Nanobody variants against a bacterial cytoplasmic protein

The nanobody covered a surface with two parts: a strand running into a loop, and a neighbouring helical face bearing hydrophobic and charged side chains. This surface belonged to the target, a bacterial cytoplasmic protein.

Target sequence: MSGHRDPGLDTLLDLDGQMLFVDPEGGHWVKFIVTRVPASPEKPHGLDYSLTLHGPSGERLVGFDNAHPVGRGRRGEPMDHRHRLQTVKPYAYEDAATLLADFWQAVDAVLKERGAL

Starting nanobody: EVQLVESGGGVVQPGGSLRLSCAASGFTSSISAAYWYRQAAGIERELIASIYPFGIKNYVDSVKGRFTISRDNSENTMYLQMNSLRAEDTGLYYCTAMTNDLDDDGRLTGHSYWGQGTLVTVSS

Backbone model:
């Protein structure tokens, strides 16, 4: 019984329900929704998550989630994906620490592009 | 009263090091994100380093590999370790921090705070 550790999992789960402003001008904020669910082919890590960045009008600018299939996804395949503006791409989940790092990197990049930093 | 106070600036020779501190006091909410900016005479201030929850850090290219941002949650203090300093690093260094509160309706309200700056002079 090899333990497959998910580094950062407890940290990720502790973010559930948090919303945080992330720019000095006060226009951009992130929201975290994270829960444990039974593992399945669509959610092999046993998580239901949504990490999002929003702009001043509440519009989603960045999203990492696995709540719904996107594009040409098929039943039985992992539903992890990421959004940047109007673009959607599959996301290869590795562990919670990597997910958080990737999310914060995307947030920082978008904030810089929008002149919010 | 809520304050950010920078310290640790001074005069140093090229190639030298300085460690800047940004002490946060009077905060009733946790800090969600913090940044270091610098401003040289005659130009607009520039972002140089970001720190997000759980130690996620980003830097602009001009300081990457030379500067390190960090945070000590137990002392509510942010740091900027500056190594291999160059003349172009001369400027006034500011820290800023974001906090979050909920209003009476449960809606997110946020505040940004800025320090007064600490001067760094790199000269031979």
């Amino acid at each position: 019984m090899s333990g497959h550790r998910d580094p950062g999992l407890d940290t990720l789960l502790d973010l559930d329900g948090q919303m945080l402003f992330v720019d000095p001008e006060g226009g951009h904020w992130v929201k975290f929704i994270v829960t444990r669910v039974p593992a399945s082919p669509e959610k092999p890590h046993g998580l239901d998550y949504s990490l999002t960045l929003h702009g001043p009008s509440g519009e989603r600018l960045v999203g990492f989630d696995n709540a719904h299939p996107v594009g040409r996804g098929r039943r039985g395949e992992p539903m992890d994906h990421r959004h940047r503006l109007q673009t959607v791409k599959p996301y290869a989940y590795e562990d919670a620490a990597t997910l958080l790092a990737d999310f914060w990197q995307a947030v920082d990049a978008v904030l810089k592009e929008r002149g919010a930093l | 009263e809520v304050q950010l106070v920078e310290s640790g600036g001074g005069v140093v020779q090229p190639g030298g090091s300085l460690r800047l501190s940004c002490a946060a006091s009077g905060f009733t909410s946790s800090i969600s994100a913090a940044y270091w900016y610098r401003q040289a005479a005659g130009i607009e201030r520039e972002l140089i380093a970001s720190i997000y929850p759980f130690g996620i850090k980003n830097y602009v290219d001009s300081v990457k590999g030379r500067f390190t941002i960090s945070r000590d949650n137990s002392e509510n203090t942010m740091y900027l370790q500056m190594n291999s300093l160059r003349a172009e690093d001369t400027g006034l260094y500011y820290c800023t921090a974001m906090t979050n509160d909920l209003d009476d309706d449960g809606r997110l309200t946020g505040h940004s705070y800025w320090g007064q700056g600490t001067l760094v002079t790199v000269s031979s």

All structures and outcomes here were computed from models of the interface, and none was measured. Residues are numbered sequentially along each chain, without an antibody numbering scheme.

At the start, the binder's CDR1 and CDR3 lay along the target's strand and loop, from M19 to P24. CDR2 faced the target's helices around W104 and D108, while framework residues reached target P24, K112 and L117. Each candidate made one change to the incumbent, the best design up to that point, and was compared with it.

Candidate 1. S32F, in CDR1, was predicted to weaken binding. The serine had rested against target L20 and hydrogen-bonded to the backbone of F21. Phenylalanine gave no reliable binding pose, perhaps because its ring was too bulky and lacked the hydroxyl for that bond.

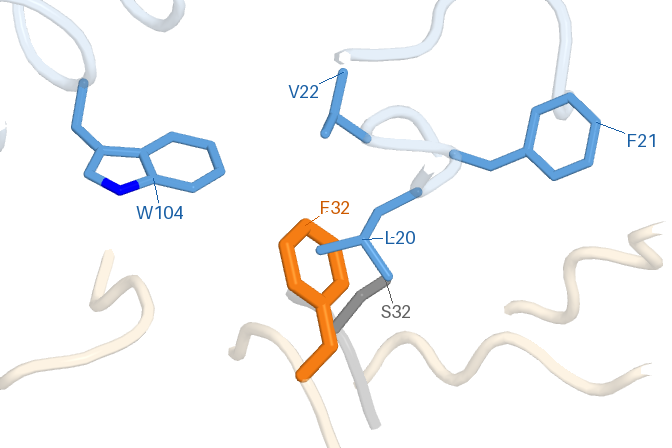
S32F beside target L20, F21 and V22, with the old side chain gray, the new one orange and target residues blue. Here and below, any dashes link polar atoms that lie close in one sampled model; the text goes by what most predictions agree on, which may be fewer bonds.

Candidate 2. With A33R, also in CDR1, predicted binding was reduced. Alanine had made no consistent target contact, and the arginine variant could not be placed with confidence. A long, charged side chain may not have fitted so near the target's strand.

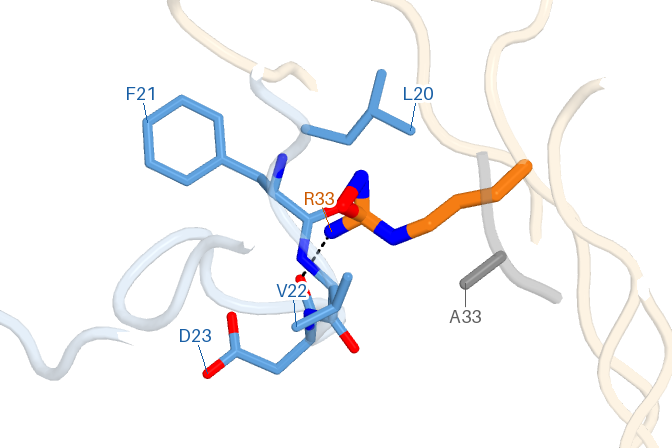
A33R near target L20, F21, V22 and D23.

Candidate 3. N100M, in CDR3, left predicted binding essentially unchanged, and the incumbent stayed. Asparagine had touched target L20 and hydrogen-bonded to the F21 backbone, whereas methionine lay across M19, L20 and F21. Broader nonpolar contact plausibly offset the lost bond.

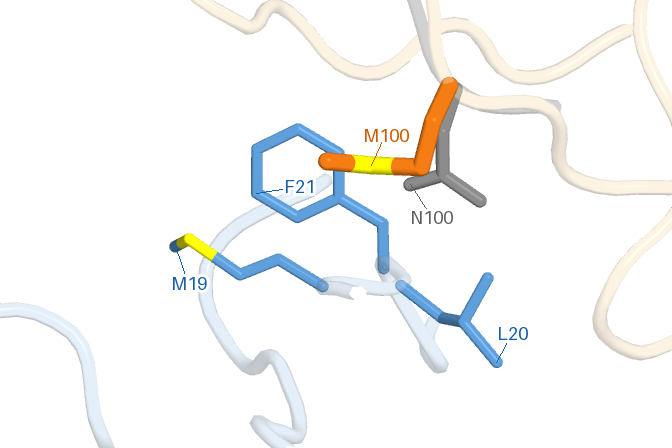
N100M with target M19, L20 and F21.

Candidate 4. S32W brought a predicted loss of affinity. Where serine had met target L20 and the F21 backbone, tryptophan yielded no dependable arrangement. As with phenylalanine, the likely difficulty was a large ring at a position close to the target's main chain.

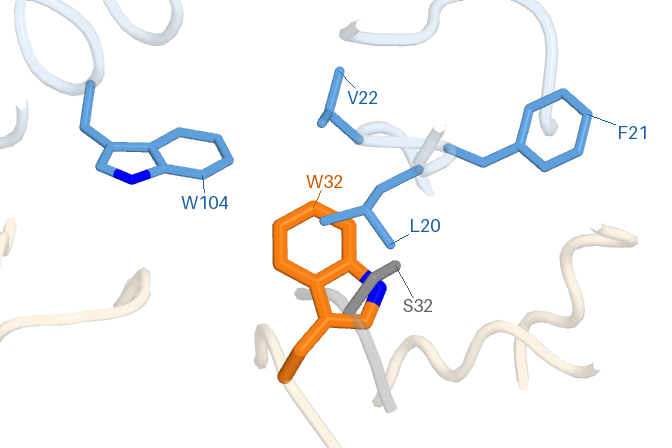
S32W with target L20, F21, V22 and W104.

Candidate 5. Y35E, in CDR1, was expected to reduce affinity greatly. Tyrosine had hydrogen-bonded to the backbone of target V22 while contacting P24 and L117. The glutamate variant had no trustworthy pose. Its carboxylate could not donate a hydrogen bond and probably suited those nonpolar neighbours poorly.

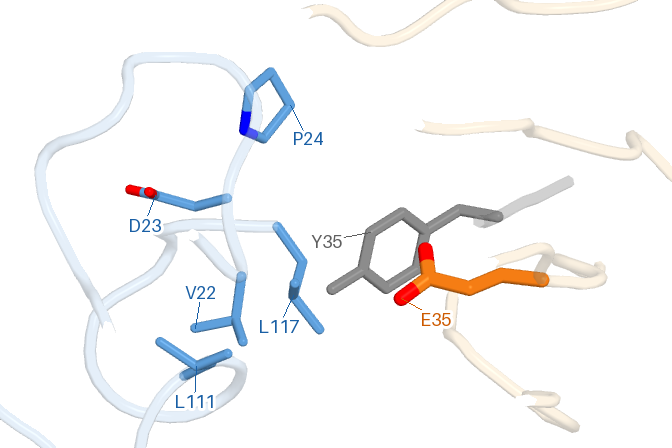
Y35E among target V22, P24 and L117.

Candidate 6. S112K, in CDR3, reduced predicted binding. Serine had sat against target P24 and hydrogen-bonded to its backbone. Lysine's contacts remained uncertain, but its much longer side chain was probably unable to reproduce that close approach.

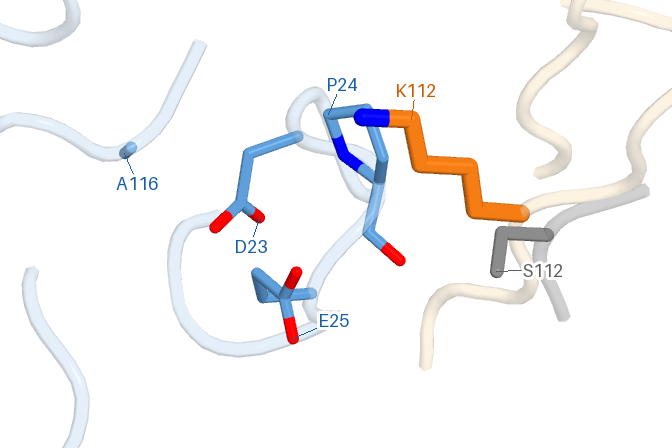
S112K, overlaid on the earlier design's pose, near target D23, P24 and E25.

Candidate 7. Y52L, in CDR2, was predicted to weaken binding. Tyrosine had lain against target W104 and D108 and formed a hydrogen bond with the latter. No reliable pose emerged with leucine, suggesting that hydrophobicity alone could not replace the ring and its hydroxyl.

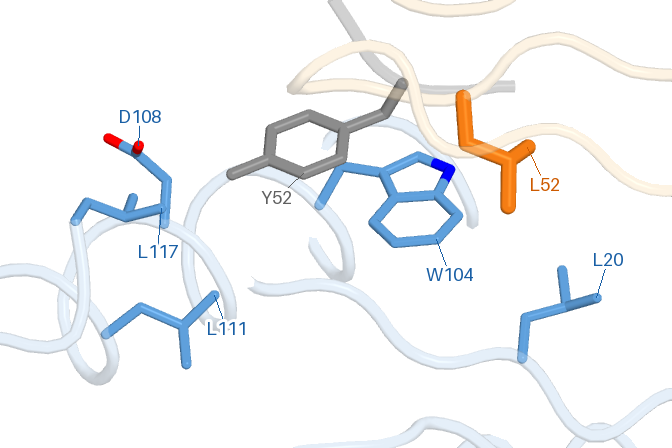
Y52L with target W104, D108 and L111.

Candidate 8. I56F, in CDR2, was expected to enhance affinity, and this candidate became the incumbent. Isoleucine had contacted target A101 and W104, while phenylalanine contacted W104 and Q105. A broad aromatic ring may have covered this stretch of helix better than a branched aliphatic group.

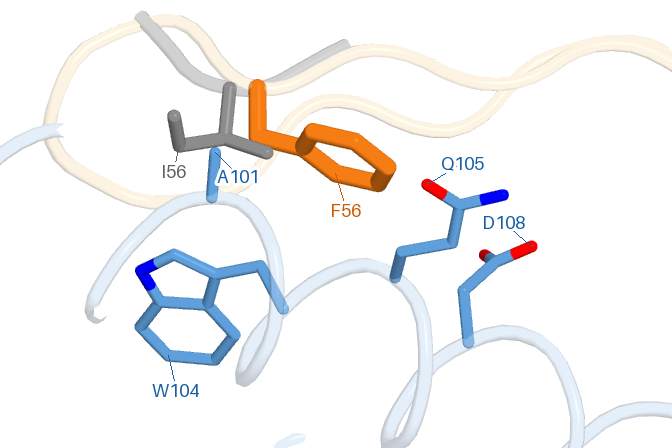
I56F beside target A101, W104 and Q105.

Candidate 9. F56R produced a large predicted loss, so phenylalanine was kept. The ring had rested on target W104 and Q105, and with arginine the complex was no longer confidently modelled. Although arginine can stack on tryptophan, this site appeared to prefer an uncharged, nonpolar partner.

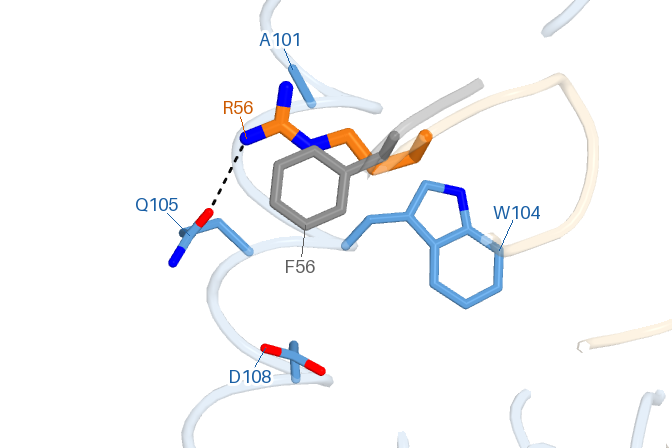
F56R beside target A101, W104, Q105 and D108.

Candidate 10. With Y52V, predicted binding was sharply reduced. Tyrosine had engaged target W104 and D108, but the valine variant could not be positioned reliably. Like leucine, valine had no hydroxyl to offer D108, and being shorter it presumably left more space unfilled.

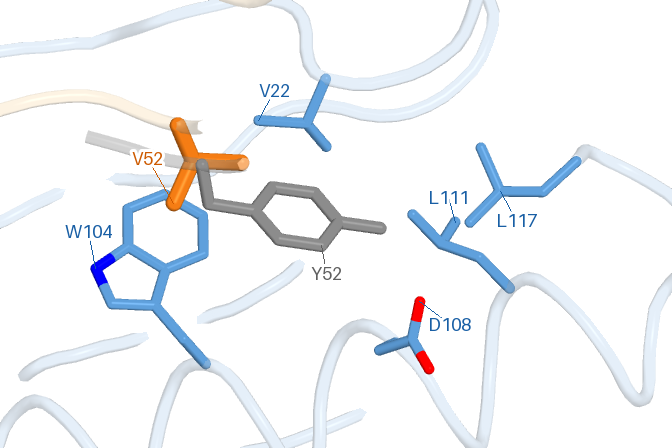
Y52V with target V22, W104, D108 and L111.

Candidate 11. S32Y was predicted to weaken binding severely. Serine's fit against target L20 and F21 gave way to an uncertain pose, even though tyrosine also carried a hydroxyl. Losses with phenylalanine, tryptophan and tyrosine together pointed to a size limit here.

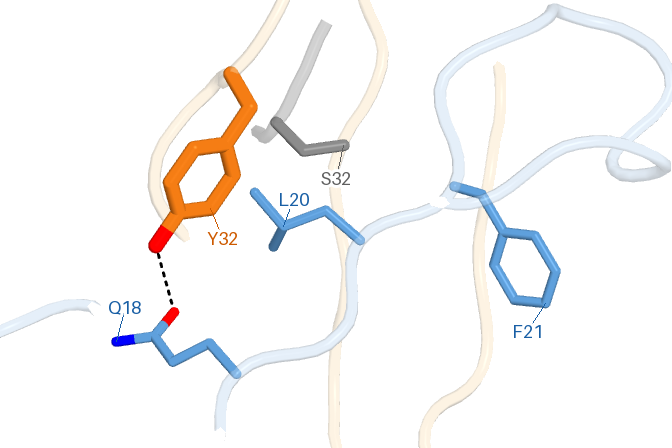
S32Y near target Q18, L20 and F21.

Candidate 12. Y35L was expected to reduce affinity. Leucine kept the contact with target P24 but lost both L117 and the hydrogen bond to the V22 backbone. Elsewhere, binder P53 gained contact with target L20. The loss was milder than with glutamate, possibly because leucine preserved some nonpolar packing.

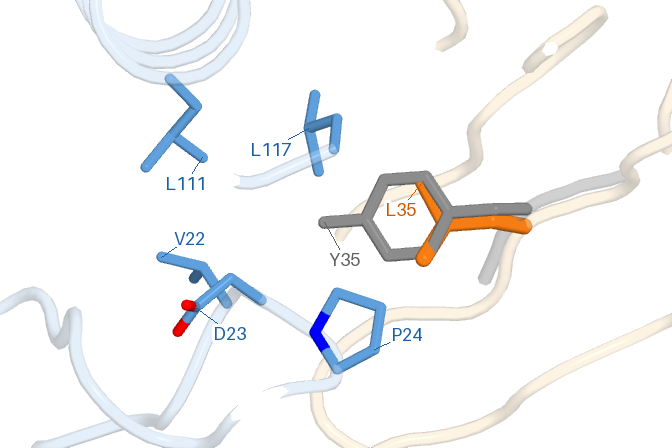
Y35L among target V22, P24 and L117.

Candidate 13. G110I, in CDR3, gave a predicted loss. Glycine had only grazed target F21, whereas isoleucine pressed against F21 and G26. However, binder S32 and L108 both lost contact with target L20, so the added bulk may have gained local packing by displacing its neighbours.

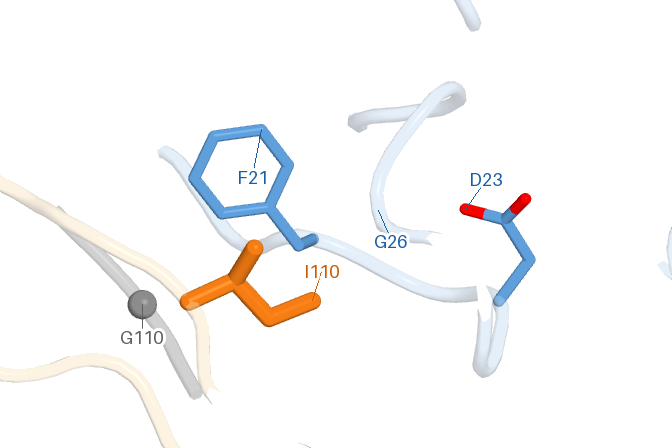
G110I with target F21, D23 and G26.

Candidate 14. M98E, in CDR3, reduced predicted binding. Methionine had nestled against target F21, D23 and P24, while glutamate merely brushed these and G26. Binder P53 gained contact with target L20, but binder L47 parted from target K112, and target D108 lost its hydrogen bond with binder S50 and its packing with binder Y52. A negative charge near target D23 may have unsettled the wider interface.

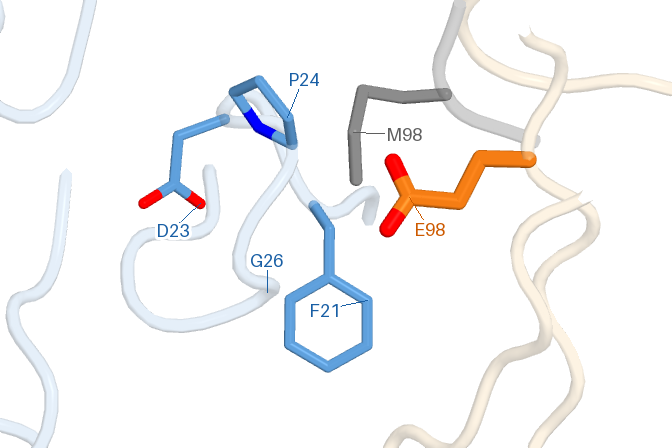
M98E near target F21, D23, P24 and G26.

Candidate 15. M98I was predicted to strengthen binding and was carried forward alongside I56F. Isoleucine touched target F21, D23 and P24 just as methionine had, so the contacts did not explain the gain. One possibility was that a stiffer nonpolar side chain gave up less freedom on binding.

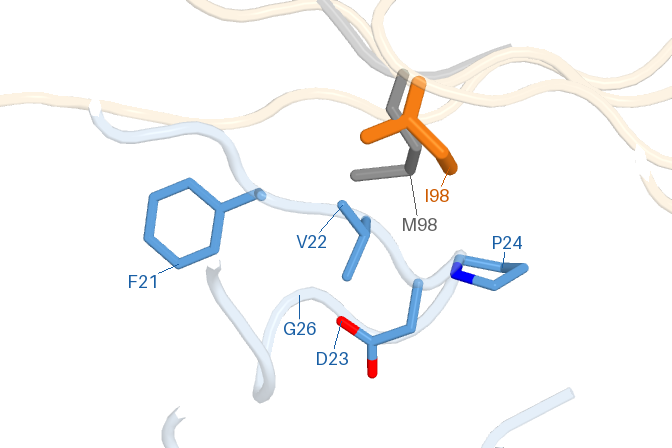
M98I near target F21, V22, D23 and P24.

Candidate 16. With F54D, in CDR2, predicted binding was improved, and the change joined the incumbent. Phenylalanine had contacted target T11 and L15, whereas aspartate lay against W104 and hydrogen-bonded to it. In this comparison, binder F56 also shifted from target L100 to Q105. A directed bond, presumably to the indole NH, may have been worth more than the earlier hydrophobic contact.

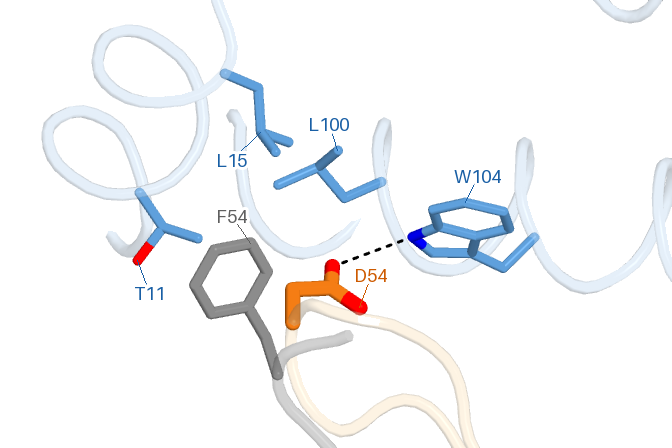
F54D with target T11, L15, L100 and W104.

Candidate 17. P53I, in CDR2, brought a predicted gain and was retained. Proline had touched target L20 and W104, while isoleucine touched only L20, so the contacts alone did not account for the result. Isoleucine may have fitted L20 more closely, or removing proline may have relaxed the binder's loop.

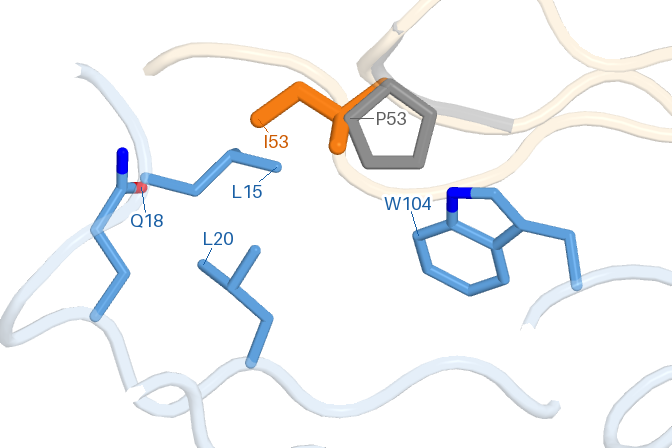
P53I with target L15, Q18, L20 and W104.

The best design overall combined I56F, M98I, F54D and P53I. Its interface was confidently modelled, and its predicted binding was greatly improved over the start.

Final nanobody: EVQLVESGGGVVQPGGSLRLSCAASGFTSSISAAYWYRQAAGIERELIASIYIDGFKNYVDSVKGRFTISRDNSENTMYLQMNSLRAEDTGLYYCTAITNDLDDDGRLTGHSYWGQGTLVTVSS

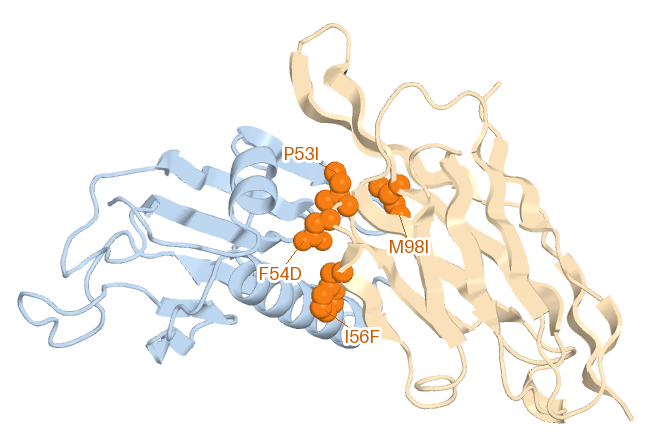
The final complex, with the target pale blue, the binder pale orange and the side chains that differ from the start as orange spheres.

Along the target's strand and loop, the predictions favored hydrogen bonds to the backbone, flanked by nonpolar packing. This meant a small serine at binder position 32 for target F21, tyrosine at 35 for target V22, and serine at 112 for target P24. Isoleucine was the preferred side chain tried at binder position 98, while position 100 accepted asparagine or methionine about equally.

On the helical face, the predictions favored a CDR2 built around target W104 and D108. Binder Y52 engaged both, D54 and F56 gave W104 a hydrogen-bond acceptor and an aromatic neighbour, and nonpolar I53 reached across to target L20. Binder S50 and N58 also hydrogen-bonded to target D108, and framework Y37, L47 and W114 together covered target P24, K112 and L117, although none of these was varied. The predictions disfavored large rings at binder position 32, long basic side chains at 33, 56 and 112, glutamate at 35 and 98, added bulk at 110, and aliphatic replacements for the tyrosines at 35 and 52.